Nanobody design review: a DUF6894 target

The target was a DUF6894 domain-containing protein from Methylobacteriaceae.

Target sequence: MARYFFDVHDGSVHQFDDKGTEFDTLDEVREQAMRLLPDVARDQALHESGRNAYTVVVTDEDHHPVYSATLSLVGVWLIR

Starting nanobody sequence: QLQLQESGPGLVKPSETLSLTCTVSGGSVSGRAFAWGWIRQPPGKGLEWIGDIDHTGSTDYNPSLENRVTISVDTSKNQFSLKLSSVTAADTAVYYCARRLSIQPPSVGSYVRGQGTLVTVSS

This is the structural model for those sequences.
């Protein structure tokens, strides 16, 4: 078991994690990070630019990054 | 993007109920990604976590305040609120509405806070 911290960025807001959570394996850490991003994206308003990106960075107790994932949603108008 | 706006009376009489509302813009209070909470800072003191509420309506309160605190959500207005009963001068503070990821443990450092509103308890 080790403790990991999940910080989420959306380009303007940084959501910190100061207490962290214990996990048995790094694969569980990866799975939590990957599942978090669709929920974050669903719950936030879309950016007017049509470019939305949500990044999770996972660090260990020594502040070393161990995993990162990004979910991007980009829309473009095709109207002439 | 995310905007958290506190509203409510800035002056409350002793023994009455302090009532604040947070209006959320740029996100939804009903989704499962986040929990929504309240933090306060008395003058000259550190931040004190009051409690929060998640998308299931489950609440978690600071044990020192839990007898006097109610946090609720109005999904139709995209708002959440704080009621703190039986206030005294010790409840004078800047009150912040706040958001954390639901997967994080509640902790003052894990919240994104609004600008805050001063509430003074005075006769």
């Amino acid at each position: 078991m080790a403790r990991y911290f999940f910080d989420v960025h959306d380009g303007s807001v940084h959501q910190f994690d100061d207490k962290g959570t214990e996990f048995d394996t790094l694969d569980e850490v990866r799975e939590q990070a990957m599942r978090l991003l669709p929920d974050v994206a669903r719950d936030q308003a879309l950016h007017e630019s049509g470019r939305n990106a949500y990044t999770v960075v996972v660090t260990d107790e020594d502040h070393h990054p161990v995993y990162s994932a990004t979910l991007s949603l980009v829309g473009v108008w095709l109207i002439r | 993007q995310l905007q958290l706006q506190e509203s409510g009376p800035g002056l409350v009489k002793p023994s009455e109920t302090l009532s604040l509302t947070c209006t959320v813009s740029g996100g939804s209070v009903s989704g499962r990604a986040f929990a929504w909470g309240w933090i306060r800072q008395p003058p000259g003191k550190g931040l004190e976590w009051i409690g929060d509420i998640d998308h299931t309506g489950s609440t978690d309160y600071n044990p020192s305040l839990e007898n006097r605190v109610t946090i609720s959500v109005d999904t139709s207005k995209n708002q959440f609120s704080l009621k703190l009963s039986s206030v005294t001068a010790a409840d004078t503070a800047v009150y912040y509405c706040a958001r954390r990821l639901s997967i994080q443990p509640p902790s003052v450092g894990s919240y994104v806070r609004g600008q805050g509103t001063l509430v003074t308890v005075s006769s």

Every structure and binding outcome described here was computed, not measured.

When S28Y and G109N were introduced into the starting design, predicted binding improved. In CDR1, Tyr28 kept the backbone hydrogen bond to target Asp43 and added packing against Asp43, Gln44 and Ala45. In CDR3, Asn109 rested against target Phe16 and Asp18 and hydrogen-bonded to the latter. Either larger side chain may have helped by covering more surface, and both were carried forward.

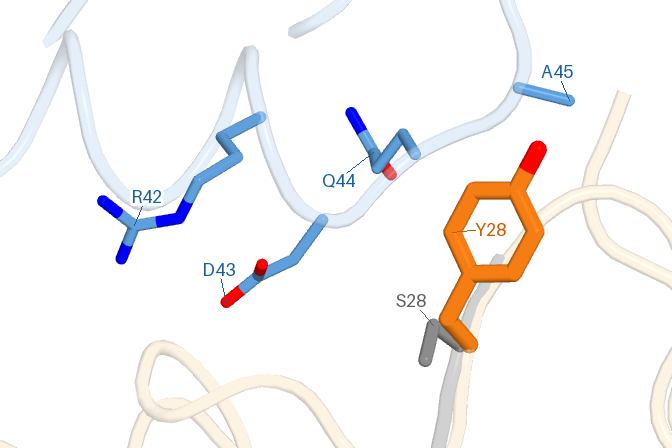
S28Y beside target Asp43, Gln44 and Ala45, with the old side chain gray, the new one orange and target residues blue. Throughout, dashed lines are the polar contacts of just the one model drawn; only those that persist from model to model count as bonds in the text.

The R100W, P105A and S110M design, built from the best design so far, was predicted to be much the weaker binder. Ser110 in CDR3 had hydrogen-bonded to target Gln15, Phe16 and Asp18, whereas methionine only grazed Gln15. Ala105 lost target Gly20, and Trp100 found no lasting partner. Losing the serine's bonds was a plausible cause, though not an isolated one.

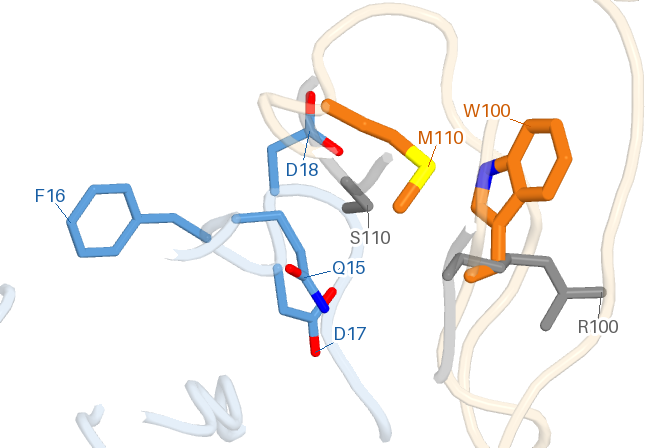
S110M and R100W near target Gln15 through Asp18.

Modelling suggested that F34R, R100A and S110V left affinity far lower than before. No reliable pose emerged. The mutations removed a CDR1 ring that had lain against target Val40, Asp43 and Gln44, as well as the binder's Ser110 hydroxyl, and either loss could have mattered.

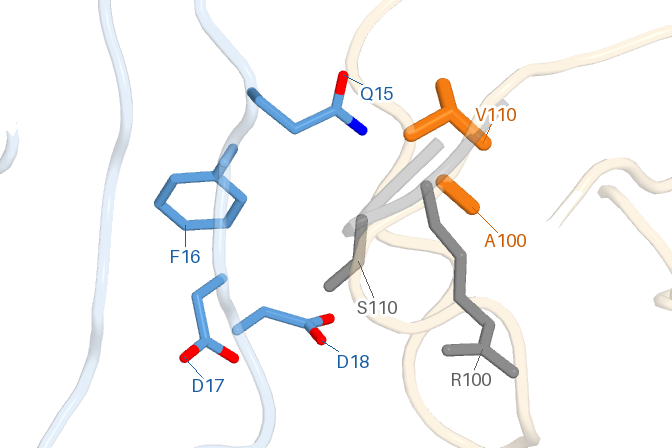
S110V and R100A laid onto the earlier pose, with target Gln15 through Asp18.

With A33S and I103P, the modelled grip on the target was far looser. Ser33 added hydrogen bonds to target Asp39 and Asp43, but Pro103 gave up the isoleucine's contacts with target Phe6, Gln32 and Leu36. Proline probably covered this largely nonpolar patch poorly and may have distorted CDR3.

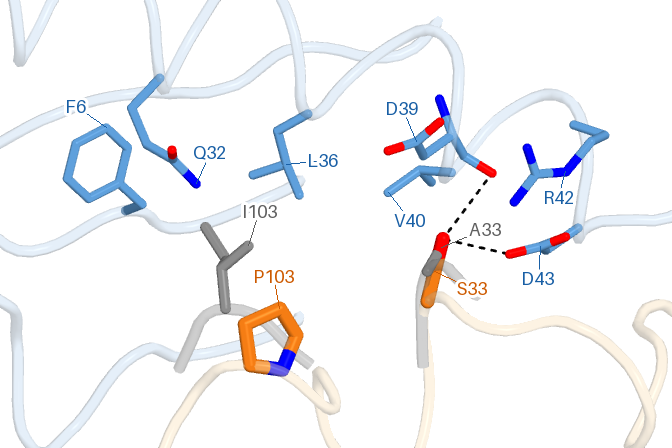
A33S and I103P with target Phe6, Gln32, Leu36, Asp39 and Asp43.

In the A33K, R99Y and N109M design, the predicted interaction was greatly weakened, and the binder could not be placed with confidence. Its Ala33 had sat against the target helix at Asp39, Val40 and Asp43, where lysine may have been too long despite the attractive charge. The other mutations replaced hydrogen-bond partners of target Gln15 and Asp18.

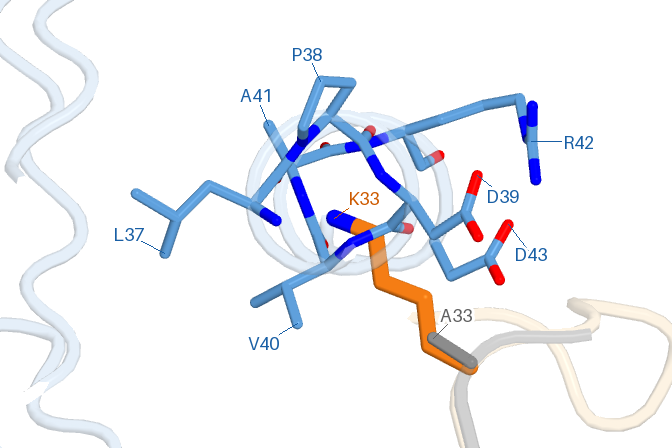
A33K laid onto the earlier pose, with target Asp39, Val40 and Asp43.

Under R100F and S107G, computed affinity went down sharply. Phe100, like the arginine, only brushed target Gln15, while Gly107 lost the serine's hydrogen bond to target Asp18 and its contact with Lys19. The binder shifted, and CDR1 lost backbone bonds to target Asp43 and Ala45, suggesting that Ser107 may have helped set the nanobody's orientation.

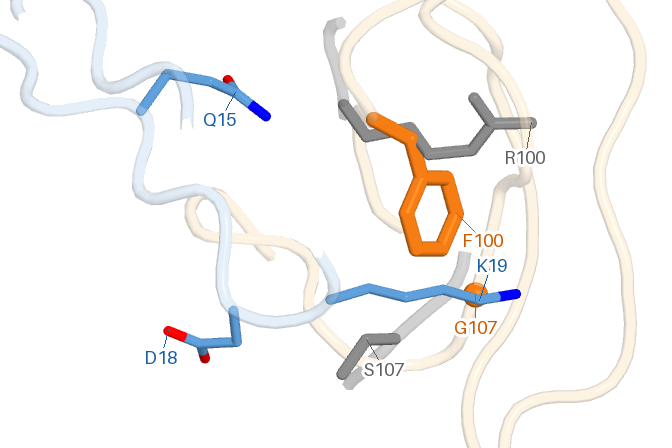
S107G and R100F with target Gln15, Asp18 and Lys19.

When R99Q and Q104Y were introduced into the best design so far, predicted binding improved. Tyr104 in CDR3 kept hydrogen bonds to the target backbone at Phe6 and Gln15 and spread its packing from Asp17 to Phe6, Gln15 and Phe16 as well. Gln99 still bonded to target Gln15 but no longer to Gln44. The ring's broader contact seemed the likelier benefit, and both mutations were kept.

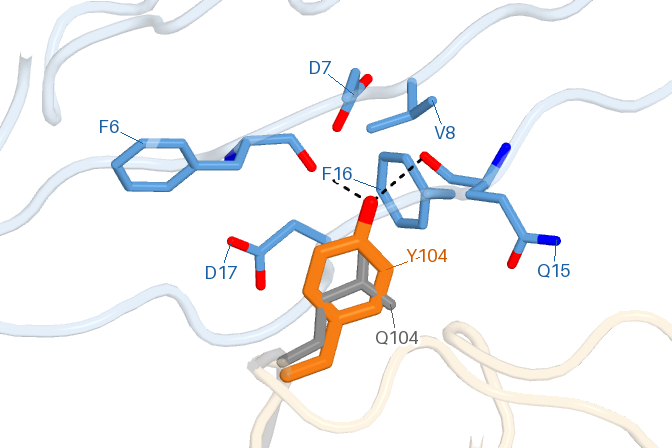
Q104Y among target Phe6, Gln15, Phe16 and Asp17.

The F34Y and Y104G design was built on that result and was predicted to bind far more weakly. Tyr34 gained a hydrogen bond to target Gln44, but Gly104 merely skimmed target Gly20 and Thr21, and neighboring CDR3 residues lost contacts too. Stripping away the ring at binder position 104 probably outweighed any gain in CDR1.

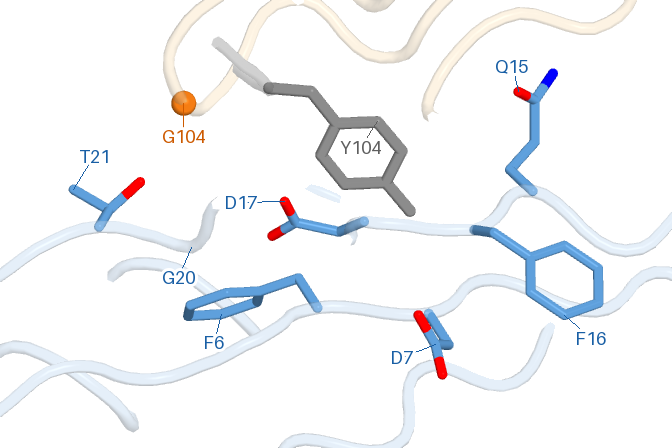
Y104G with target Phe6, Gln15, Asp17, Gly20 and Thr21.

The calculations put affinity far lower after G31Y, R32Q and I103Q, with no dependable pose to inspect. The binder lost the charge behind Arg32's salt bridge to target Asp39, and a polar amide replaced the isoleucine facing target Phe6 and Leu36. Either could have contributed, as could the added bulk in CDR1.

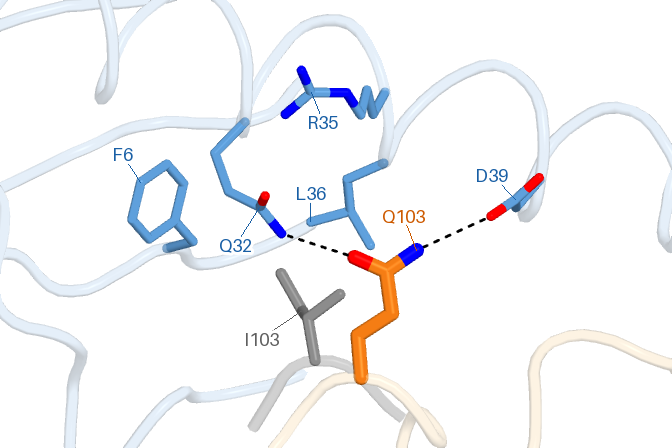
I103Q with target Phe6, Gln32 and Leu36.

With D60N and P105K, the predicted grip was much looser than before. Position 60 in CDR2 had no stable target contact in either form. Lys105 traded the proline's packing on target Lys19 and Gly20 for a backbone hydrogen bond to Thr21, while the pose moved and CDR1 lost backbone bonds. The contacts did not reveal which mutation drove the move.

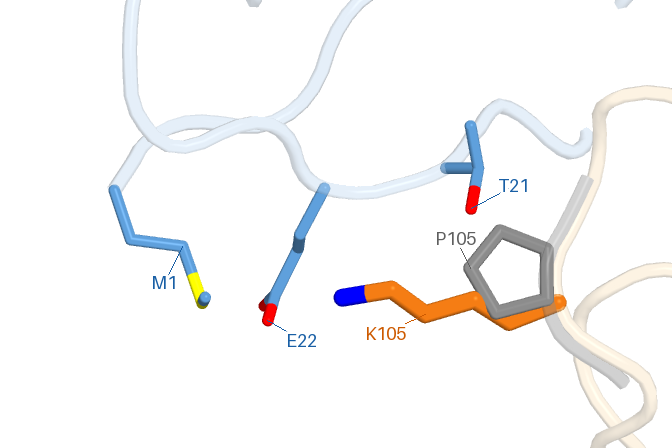
P105K near target Met1, Thr21 and Glu22, with the old binder laid onto the new pose.

In the R32P, Q99R and Y104F design, the modelled interaction was severely weakened. Pro32 lost the salt bridge to target Asp39. Phe104 still touched target Phe6 and Asp17 but, lacking the hydroxyl, made none of the tyrosine's hydrogen bonds. Arg99 regained its bond to target Gln44, apparently too little to offset these losses.

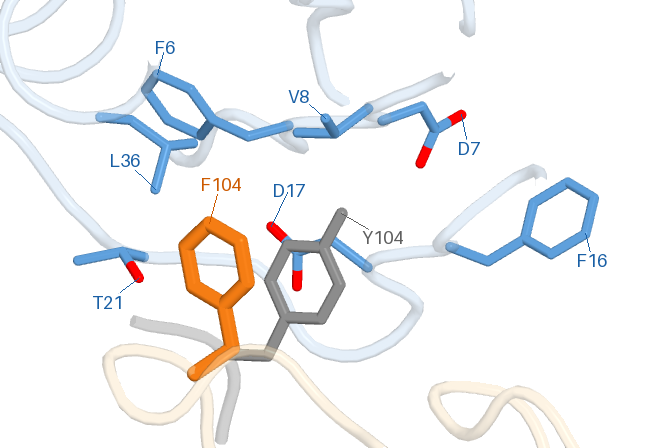
Y104F with target Phe6, Phe16 and Asp17.

Under A33F, P106A and S110I, expected affinity fell steeply, and no trustworthy pose was found. The binder's Pro106 had hardly met the target, but Ala33 had fitted against the target helix and Ser110 had bonded to the backbone of target Phe16 and Asp18. Bulky nonpolar replacements plausibly suited neither site.

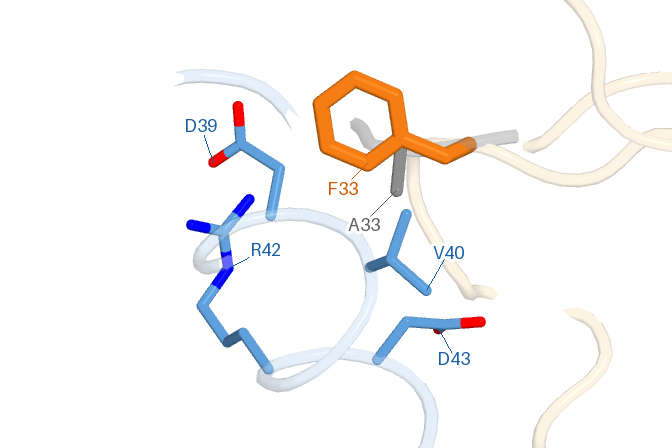
A33F with target Asp39, Val40, Arg42 and Asp43.

When G31E, S107Y and S110Y were introduced into the best design so far, predicted binding declined greatly, again without a credible pose. Both CDR3 serines had hydrogen-bonded to the target loop around Asp18, where tyrosines may not have fitted. Glu31 may also have brought negative charge too near target Asp43.

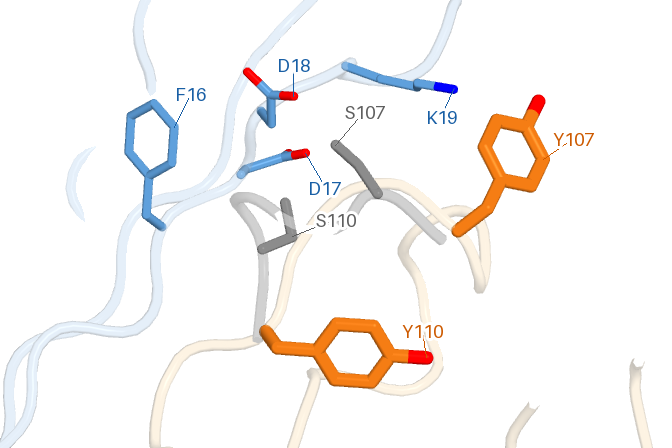
S110Y and S107Y laid onto the earlier pose, with target Phe16 through Lys19.

The V29I, T56S and P105K design, built from the best design so far, was predicted to be the stronger binder, and all three mutations were kept. Neither Ile29 in CDR1 nor Ser56 in CDR2 touched the target consistently. Lys105 lay against target Lys19, lost Gly20 and approached the like charge of Arg3, so the contacts did not explain the gain. Since P105K had fared badly alongside D60N, its companions evidently mattered.

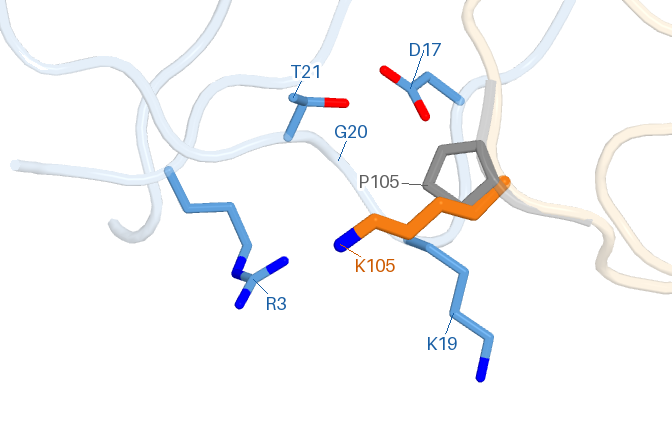
P105K with target Arg3, Lys19 and Gly20.

Modelling suggested that Y28S, Y104Q and N109S left affinity much lower. Each new residue kept its predecessor's hydrogen bonds, but packing shrank. Ser28 no longer lay against target Asp43 and Gln44, Gln104 packed only against target Asp17, and Ser109 ceased to rest on target Phe16 and Asp18. Surface coverage therefore appeared to matter beyond hydrogen bonding alone.

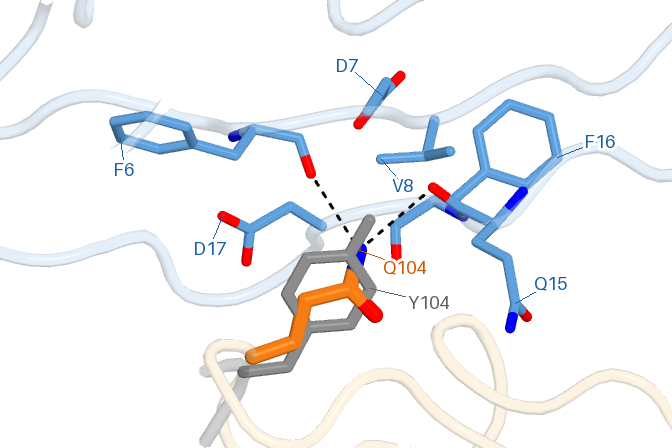
Y104Q with target Phe6, Gln15, Phe16 and Asp17.

With L101N, K105E and S107Y, the computed grip was far looser and the pose was uncertain. Leu101 in CDR3 had nestled against target Val8, Gln15 and Leu36, a mostly nonpolar site unlikely to suit asparagine. The binder's charge reversal at position 105 and the loss of Ser107 could also have contributed.

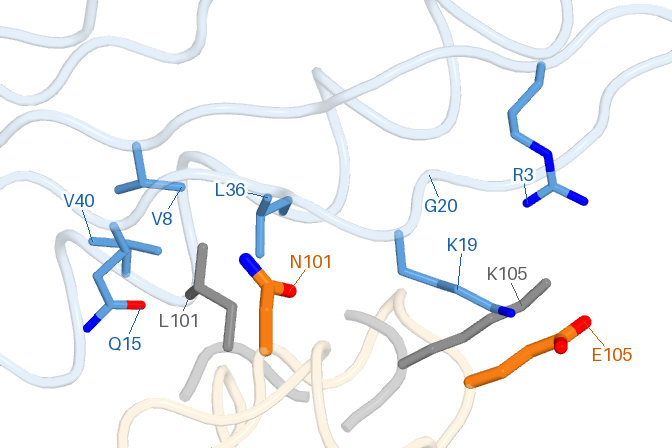
L101N and K105E with target Arg3, Val8, Gln15, Lys19 and Leu36.

The best design overall carried S28Y, V29I, T56S, R99Q, Q104Y, P105K and G109N. It was predicted to bind far better than the starting nanobody, with a confidently modelled interface.

Final sequence: QLQLQESGPGLVKPSETLSLTCTVSGGYISGRAFAWGWIRQPPGKGLEWIGDIDHSGSTDYNPSLENRVTISVDTSKNQFSLKLSSVTAADTAVYYCAQRLSIYKPSVNSYVRGQGTLVTVSS

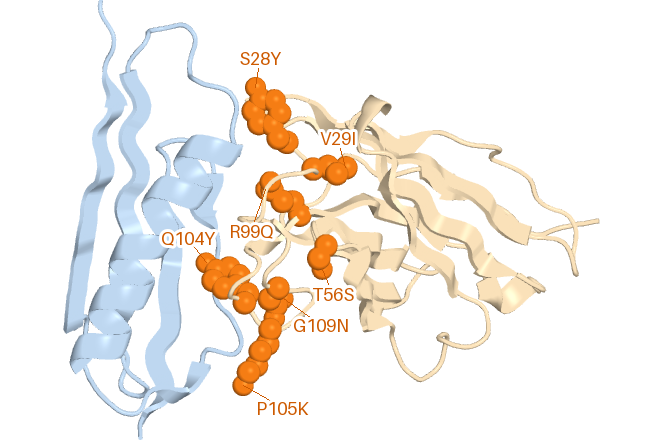
The final complex, with the target pale blue, the binder pale orange and side chains that differ from the start as orange spheres.

The predictions favored a CDR3 that combined nonpolar packing with hydrogen bonds, although no mutation was tested alone. That meant aliphatic Leu101 and Ile103 over target Phe6, Val8 and Leu36, and Tyr104 offering both a ring and a hydroxyl near target Phe6 and Gln15. Along target Gln15 through Lys19, they favored polar binder residues: Gln99, Asn109 and the small Ser107 and Ser110. In CDR1, they favored aromatic Tyr28 and Phe34 against target Asp43 and Gln44, a positive Arg32 opposite target Asp39, and a compact Ala33 on the target helix. They argued against bulk at binder positions 33, 107 and 110, polar residues at 101 and 103, proline at 32 or 103, and giving up either the ring or the hydroxyl at 104.